How does a small protein hold on to a surface crowded with negative charge? This site on a Malassezia ferroxidase spreads aspartates and glutamates across helices and strands, with a few greasy side chains among them. Opposite charges attract, but water competes for every salt bridge.

The target: MGVAPRSRHMVPARAAHTTPVWAKGAAFSTPTYRAGELRMVDYHRMIDHSLDTLTSQLEELMETQDIDALEEKAPQGSEEGEWDVEYATGVINVRLGSYGTYVINKQPPTQQLWLSSPTSGPKRFDYDTDKGVWFTYRDGELFLFHELLSRELSAVFDTPLSLHL

The starting binder, a 69-residue miniprotein: VKFTKEERLLLFRLKRSMGDLVRRGEATREVLEGLARESAKRYGPRVREAAREAAEKYVQFAQAERAAQ

A model of the two together, with the target as the first chain:
């Protein structure tokens, strides 16, 4: 829809031989994401792999980034805290000092990945088995977990990040 | 309590190693405590205490992982 066609003025009609690029795509829609059916064994295998893969990337960031410099840039009035990544019993705790704490955990009863972000609040993601991504819709807006977390942590670490699960 | 950059990296790498052992099912109290002692033995008492505290925390994680299986 979503993208409803833009206003009729935003693009000339094709019959008029003036067609901007975005007018040529006026009939397209955003790909639809849907939760796949998973056996519980497959859910656990997949979510545990996702959390382990994410943990490794976060641990690498902690080892390679200049944490002291990042704390110096933190917003005024923020309290310093520990910088740490802990992963156990299906839960990742990511402490980013003055930037806050992320919690990412598996949720077997709903076969989800849950996020608590100090920036964007709580979100609960489903897995699309065809596309291989964790996704959610909130108020009609699509969020892909890897894109959301990459965007937020790129701001924290002041460098472009492309996390994968 | 603030550690130097070198001390913070050592403690972080130690915790990473302990976490890997827990995830692989190879973490016992003896292994984790030994790793903590060897990693921190050339450092001062604050670093050695932090290493011991990390070992105890990861022993608890390993016990929780076994209980959940």
């Amino acid at each position: 829809m979503g993208v409803a066609p833009r206003s009729r003025h935003m693009v000339p009609a094709r019959a008029a031989h003036t067609t901007p690029v975005w007018a040529k795509g006026a009939a397209f829609s955003t790909p639809t994401y849907r939760a796949g059916e998973l056996r519980m064994v497959d859910y656990h295998r997949m979510i545990d792999h996702s959390l382990d893969t994410l943990t490794s990337q976060l641990e690498e960031l902690m080892e390679t980034q200049d944490i002291d410099a990042l704390e110096e840039k933190a917003p005024q009035g923020s309290e310093e805290g520990e910088w740490d990544v802990e992963y156990a019993t299906g839960v990742i705790n990511v402490r980013l000092g003055s930037y806050g704490t992320y919690v990412i955990n598996k949720q077997p009863p709903t076969q989800q990945l849950w996020l608590s972000s100090p920036t964007s609040g709580p979100k609960r993601f489903d897995y699309d088995t065809d596309k291989g991504v964790w996704f959610t819709y909130r108020d009609g807006e699509l969020f892909l977990f890897h894109e959301l977390l990459s965007r937020e942590l790129s701001a924290v670490f002041d460098t472009p990040l492309s996390l994968h699960l | 309590v603030k550690f130097t950059k070198e001390e913070r990296l050592l403690l972080f790498r130690l915790k990473r190693s302990m976490g890997d052992l827990v995830r692989r099912g190879e973490a016992t109290r003896e292994v984790l405590e030994g790793l903590a002692r060897e990693s921190a033995k050339r450092y001062g008492p604050r670093v050695r205490e932090a290493a011991r505290e990390a070992a105890e925390k990861y022993v608890q994680f390993a016990q929780a992982e076994r209980a959940a299986q």

All structures and binding effects here are computed rather than measured.

The binder's first helix sets Arg8, Lys15, Arg16 and Arg23 against target acids, and Phe12 against target Glu59, Met62 and Glu63. Its third helix brings Lys57, Phe61 and Glu65 to the target stretch from Glu86 to Thr89. Each candidate makes replacements in the running best, initially this binder.

## Candidate 1: F12E, F61R, A64L

With F12E, F61R and A64L, predicted binding is far weaker than in the starting binder. No reliable binding arrangement emerges. Both contacting phenylalanines become charged, and the binder's Glu12 would face target Glu59 and Glu63, so repulsion is one plausible cause.

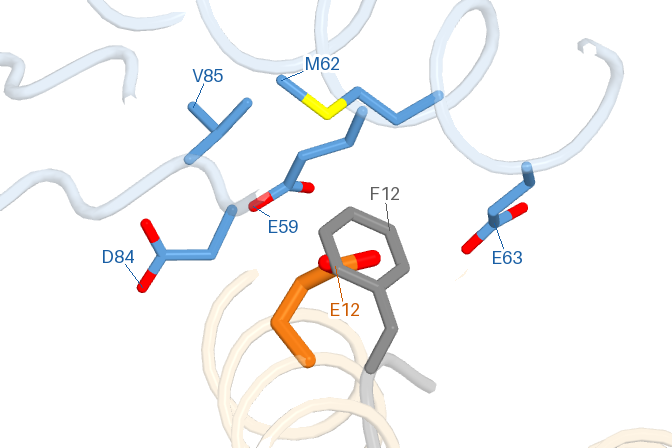
F12E near target Glu59, Met62 and Glu63, with the old side chain gray, the new one orange and target residues blue. Each close-up shows one of several predicted models, with close polar atoms joined by dashes; only those that persist from model to model count as bonds in the text.

## Candidate 2: Y58L, F61W

The sequence containing Y58L and F61W is predicted to bind more loosely. Again, its placement is uncertain. Tryptophan may be too bulky for the binder's spot against target Glu86 and Ala88, though Tyr58, which grazed the same strand, changes too.

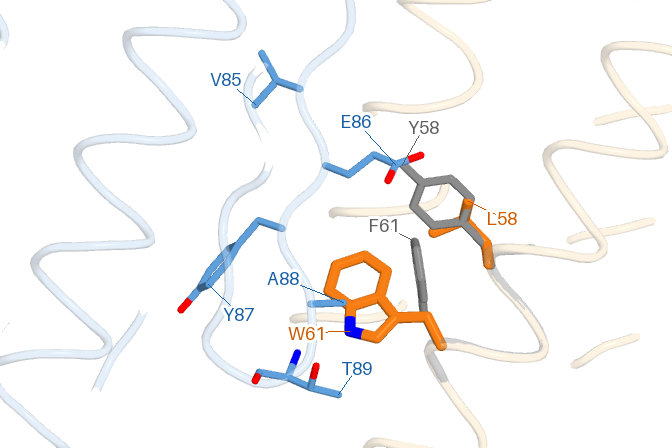
F61W and Y58L, overlaid on the earlier pose, near target Val85 to Thr89.

## Candidate 3: L9Q, R16K

For L9Q with R16K, the computed result is a gain in binding, making this the running best. The binder's Leu9 only brushed target Glu63, whereas glutamine's amide hydrogen-bonds to its backbone. Lys16 still rests against target Glu59 but loses arginine's salt bridges to Glu59 and Glu63. The new hydrogen bond may outweigh that loss.

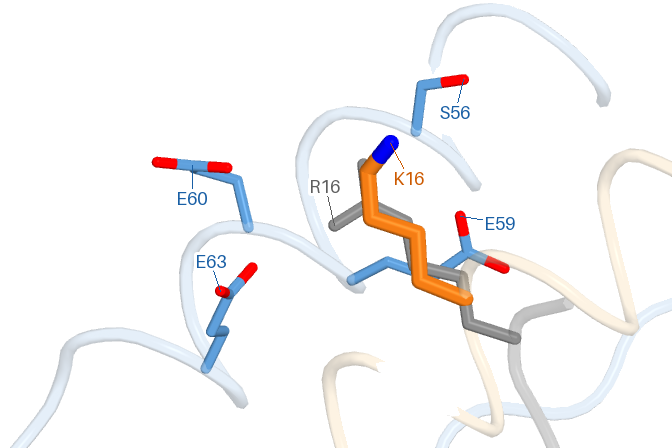
R16K beside target Ser56, Glu59, Glu60 and Glu63.

## Candidate 4: F61V, E65I

In the F61V, E65I variant, modelled binding is much weaker than in the running best. The binder's smaller Val61 reaches target Ala88 but no longer Glu86. Ile65, whose side chain cannot hydrogen-bond, loses glutamate's link to the target's Thr89 backbone. Either loss could loosen the third helix.

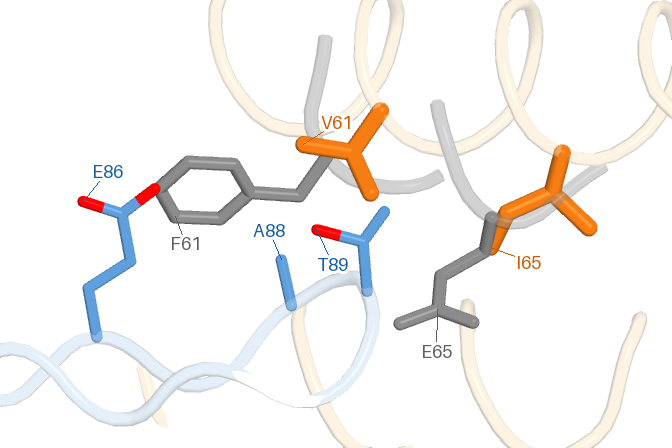
F61V and E65I near target Glu86, Ala88 and Thr89.

## Candidate 5: K16R, F61I

The sequence with K16R and F61I is expected to bind more tightly and becomes the running best. The binder's restored Arg16 forms salt bridges with target Glu60 and Glu63, while Ile61 preserves contact with both Glu86 and Ala88, so that spot needs no aromatic ring. Gln9 loses its hydrogen bond. Since improved candidates have now swapped position 16 in both directions, the accompanying replacements probably matter.

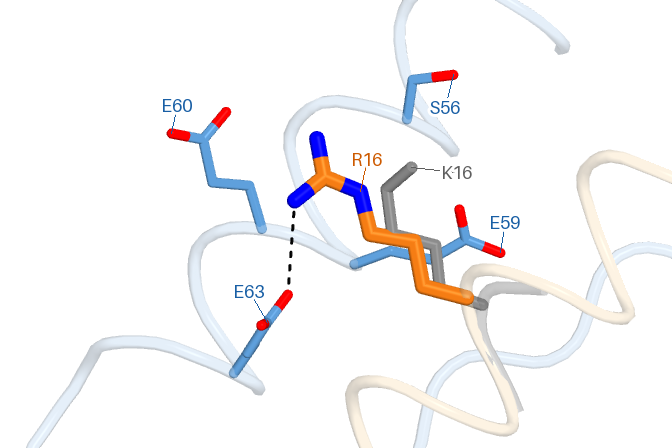
K16R beside target Ser56, Glu59, Glu60 and Glu63.

## Candidate 6: F12Y, R16Y, D20N

F12Y, R16Y and D20N bring a large predicted loss in binding. The model finds no convincing placement. Neutralizing the binder's Asp20 should ease repulsion from target Glu59, but Tyr16 gives up arginine's charge, and Tyr12 would add a hydroxyl near the target's greasy Met62, Ile67 and Trp83.

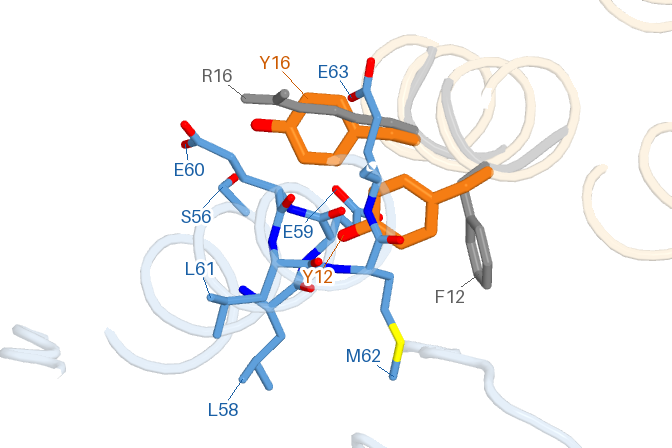
F12Y and R16Y, overlaid on the earlier pose, near target Glu59, Met62 and Glu63.

## Candidate 7: S17L, L21A, R46D

With S17L, L21A and R46D, computed binding is stronger, and all three carry forward. None of these binder positions holds a lasting target contact before or after, although Lys5 gains a salt bridge to target Asp66. The effect may be indirect, perhaps through how the binder's helices sit together.

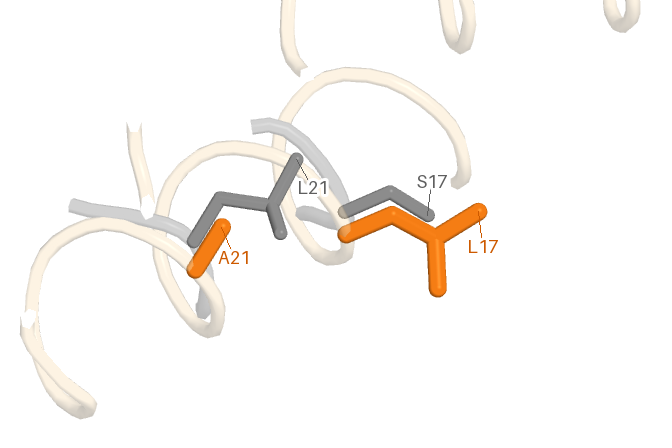
S17L and L21A, with no target residue close enough to draw.

## Candidate 8: D20T, R23N

The sequence containing D20T and R23N is predicted to bind far more loosely. Thr20 removes the binder's like-charge pairing with target Glu59, but Asn23 gives up arginine's salt bridge to that same residue. The binder shifts, with Asn23 hydrogen-bonding to the target's Thr89 backbone and Ile61 leaving Glu86. Arg23 may have been holding it in register.

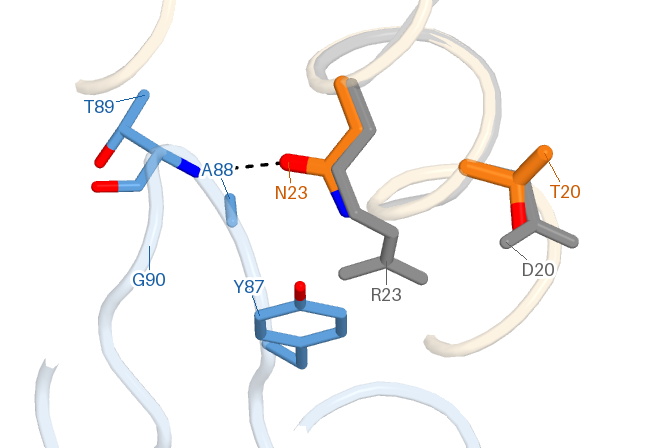
R23N and D20T near target Tyr87 to Gly90, with the old binder overlaid on the new pose.

## Candidate 9: F12L

F12L alone reduces predicted binding. The binder's Phe12 spanned target Met62, Glu63, Ile67 and Trp83, whereas leucine reaches only Met62. Elsewhere, Lys15 gains a salt bridge to target Glu82 and Lys57 loses one to Asp84. Leucine may simply fit this patch poorly.

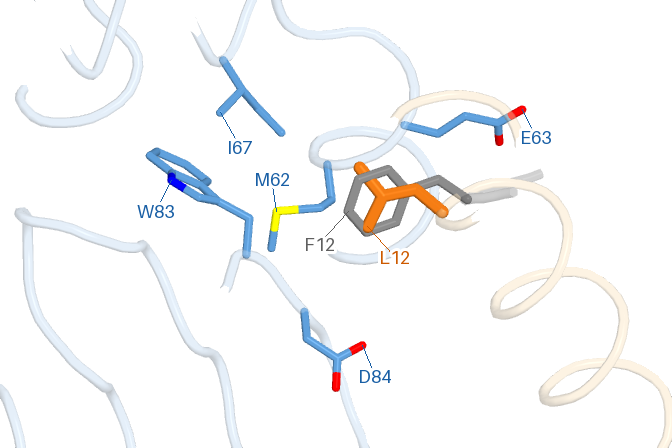
F12L beside target Met62, Glu63, Ile67 and Trp83.

## Candidate 10: Q9R, K15M, R16K

In the Q9R, K15M, R16K variant, binding is expected to be much weaker. The binder's uncharged Met15 loses the salt bridge to target Asp84, and Lys16 trades its bridge to Glu63 for a hydrogen bond to Ser56. Arg9 leans on target Glu63 without pairing charges. The lost bridges are likely contributors, even though Arg23 gains one to target Asp52.

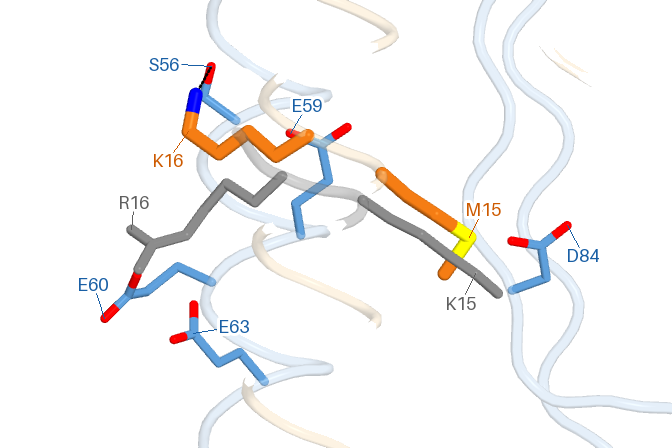
R16K and K15M near target Ser56, Glu59, Glu63 and Asp84.

## Candidate 11: I61T, A64I

The sequence with I61T and A64I binds far more loosely in the model. The binder's Ile64 now presses against target Thr89, but the smaller, polar Thr61 merely skims Tyr87 and Ala88. Links from Lys57 to target Asp84 and from Glu65 to the Thr89 backbone also disappear, suggesting a poorly seated third helix.

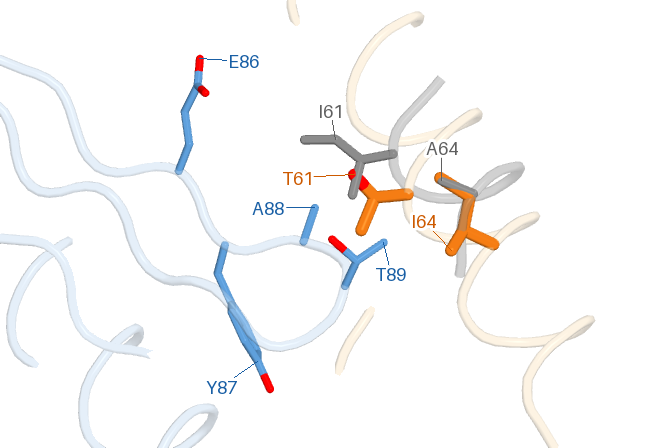
I61T and A64I near target Glu86 to Thr89.

## Candidate 12: Q9F, R23D, Y58R

For Q9F, R23D and Y58R, the prediction is a steep loss in binding. No dependable pose is found. The charge reversal is a natural suspect, since the binder's Asp23 would sit by target Asp52 and Glu59, but it is not tested alone.

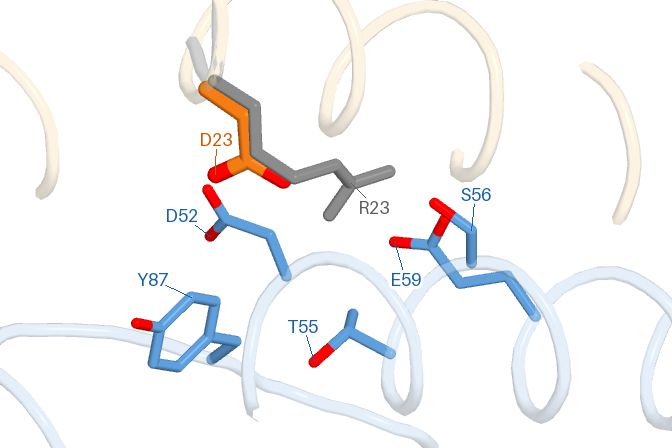
R23D, overlaid on the earlier pose, near target Asp52, Glu59 and Tyr87.

## Candidate 13: R16H

With R16H, predicted binding is weaker than in the running best. The binder's His16 lies against target Glu59 and Glu60, but offers Glu63 a hydrogen bond in place of a salt bridge. Histidine is mostly uncharged at neutral pH, which probably suits this acidic cluster less well.

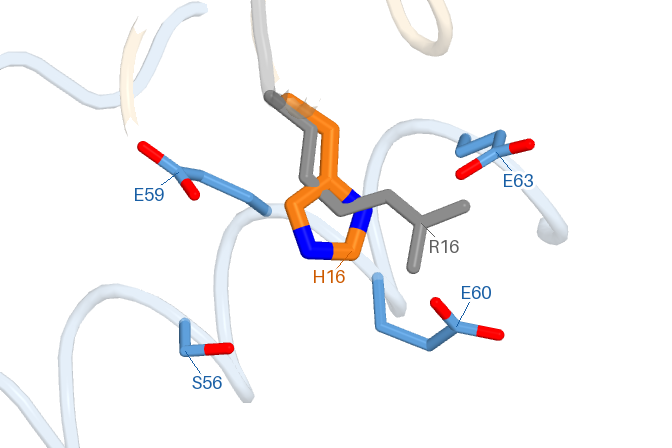
R16H beside target Ser56, Glu59, Glu60 and Glu63.

## Candidate 14: E65D

The sequence containing E65D is computed to bind more tightly and becomes the running best. Either acid on the binder hydrogen-bonds to the target's Thr89 backbone, so the contacts do not explain the gain. The shorter aspartate may sacrifice less flexibility to make that bond.

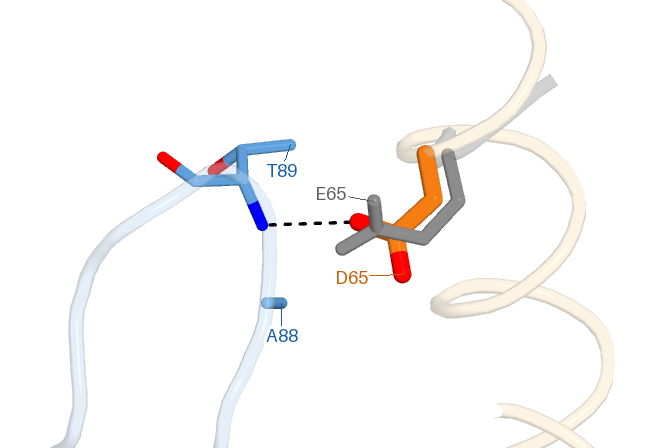
E65D beside target Ala88 and Thr89.

## Candidate 15: Q9M, K57R, Y58F

Q9M, K57R and Y58F lead to a large drop in modelled binding. The binder's Met9 stays against target Glu63, Arg57 pairs with Glu86 instead of Asp84, and Phe58 settles against Glu86 and Ala88. The binder moves, and Lys5 and Arg8 lose their bridges to target Asp66 and Asp68. Its new contacts apparently fail to compensate.

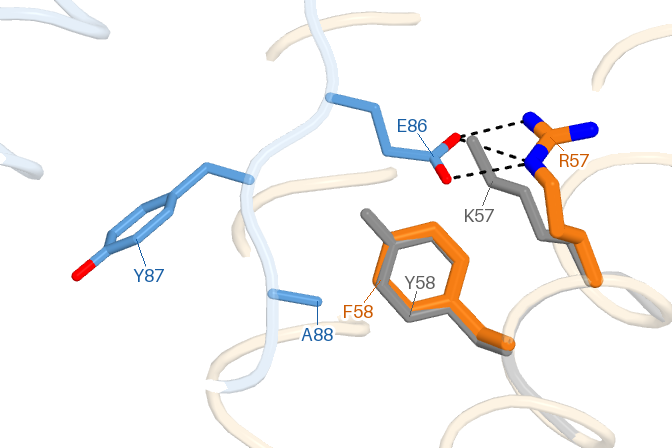
K57R and Y58F near target Glu86 to Ala88, with the old binder overlaid on the new pose.

## Candidate 16: Q9N, F12M, D65Y

In the Q9N, F12M, D65Y variant, predicted binding is far weaker. The binder's shorter Asn9 hardly reaches target Glu63, Met12 misses Ile67, and Tyr65 leaves the Thr89 backbone to hydrogen-bond with Asp52. Both helices give something up, so the cause may be shared.

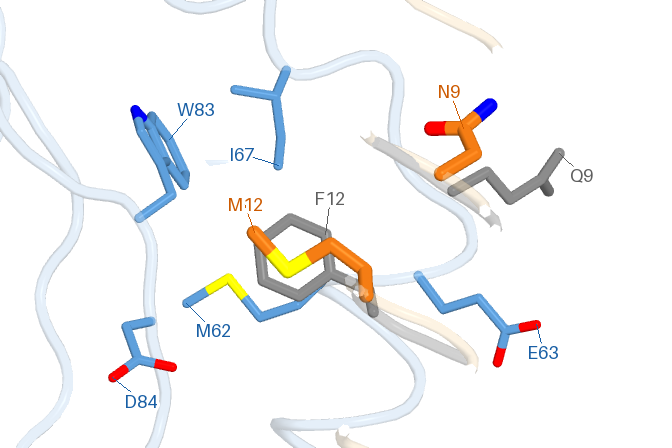
F12M and Q9N near target Met62, Glu63, Ile67 and Trp83.

## Candidate 17: T28S, D65E

The sequence with T28S and D65E is expected to bind more loosely. The binder's loop position 28 makes no lasting target contact, and Glu65 keeps the bond to the target's Thr89 backbone. This fits the earlier preference for aspartate, though T28S may contribute.

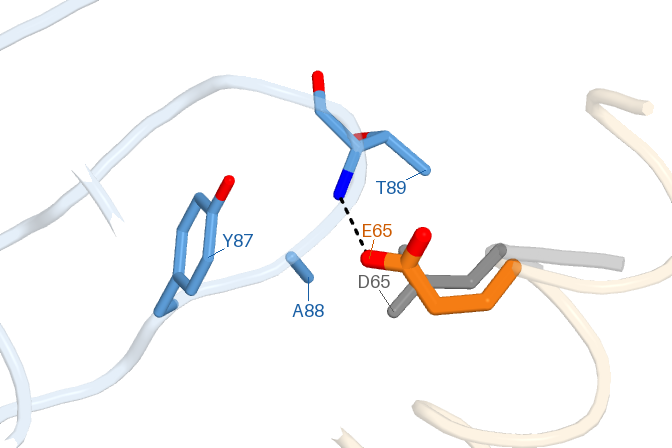
D65E beside target Tyr87, Ala88 and Thr89.

## Candidate 18: F12A

F12A leaves predicted binding about the same, and the running best keeps Phe12. The binder's Ala12 touches only target Glu63, giving up Met62, Ile67 and Trp83. The contacts do not explain why alanine is tolerated when leucine is not, but the large ring is evidently dispensable in the model.

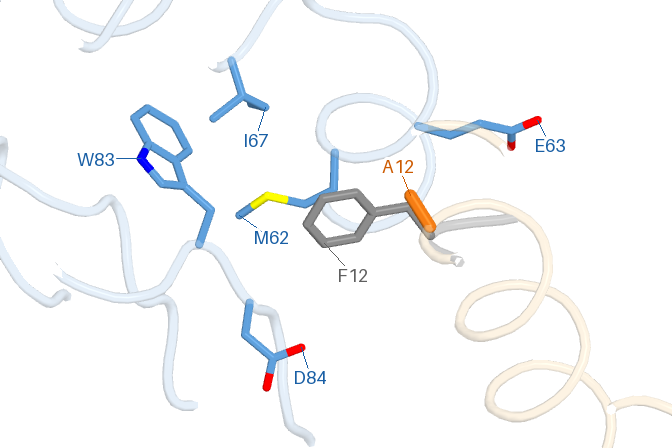
F12A beside target Met62, Glu63, Ile67 and Trp83.

## Candidate 19: Q9R, F12V

With Q9R and F12V, computed binding is much weaker. The binder's Arg9 gains a salt bridge to target Glu63 as Arg16 loses its own, and Val12 lies against Glu59 and Glu63. The pose shifts, separating Lys5 from target Asp66. Given alanine's result, lost bulk alone is an unlikely explanation.

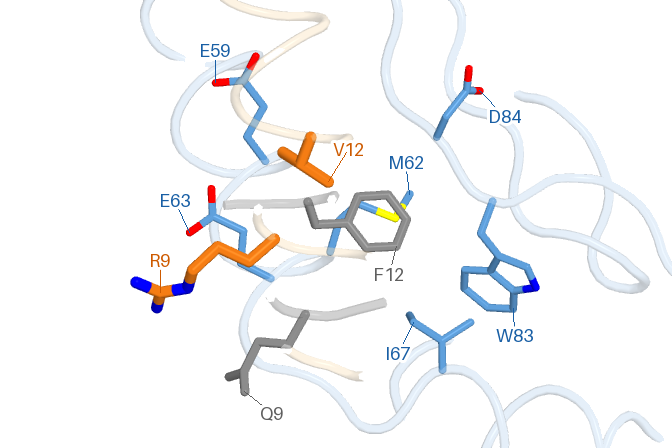
F12V and Q9R near target Glu59, Met62, Glu63 and Trp83.

## What this target wants

The overall best is candidate 14, carrying L9Q, S17L, L21A, R46D, F61I and E65D. Its modelled interface is confident, and its predicted binding is far stronger than the starting binder's.

Its sequence: VKFTKEERQLLFRLKRLMGDAVRRGEATREVLEGLARESAKRYGPDVREAAREAAEKYVQIAQADRAAQ

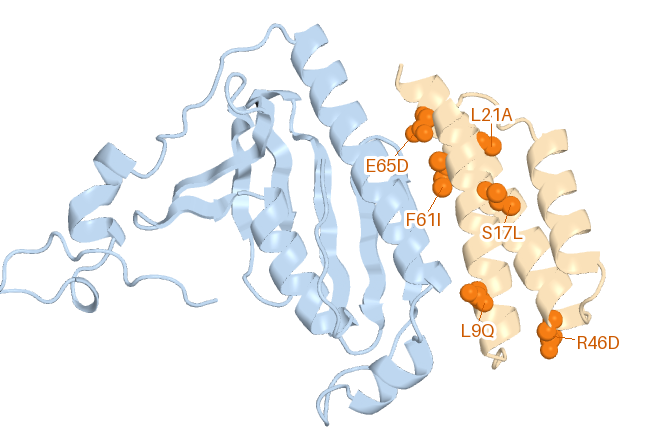
The final complex, with the target pale blue, the binder pale orange and side chains that differ from the start as orange spheres.

The predictions favor positive side chains placed against the target's acids: binder Lys5 with Asp66, Arg8 with Asp68, Lys15 and Lys57 with Asp84, Arg16 with Glu63, and Arg23 with Glu59. Among these, only position 16 is tested alone, where arginine beats histidine.

Binder Gln9 rests against target Glu63, while Phe12 covers Met62, Ile67 and Trp83, although alanine does about as well there and leucine worse. On the third helix, the predictions favor a nonpolar side chain at 61 that reaches target Glu86 and Ala88, such as isoleucine, and a short acid at 65 for the Thr89 backbone.

They argue against removing or reversing the binder's interface positive charges, putting an acid at 12, or making 61 small or polar, though most of that evidence comes from combined replacements. Extra salt bridges are no guarantee either: every candidate that shifts the binder's pose is predicted to bind far more weakly, whatever contacts it gains.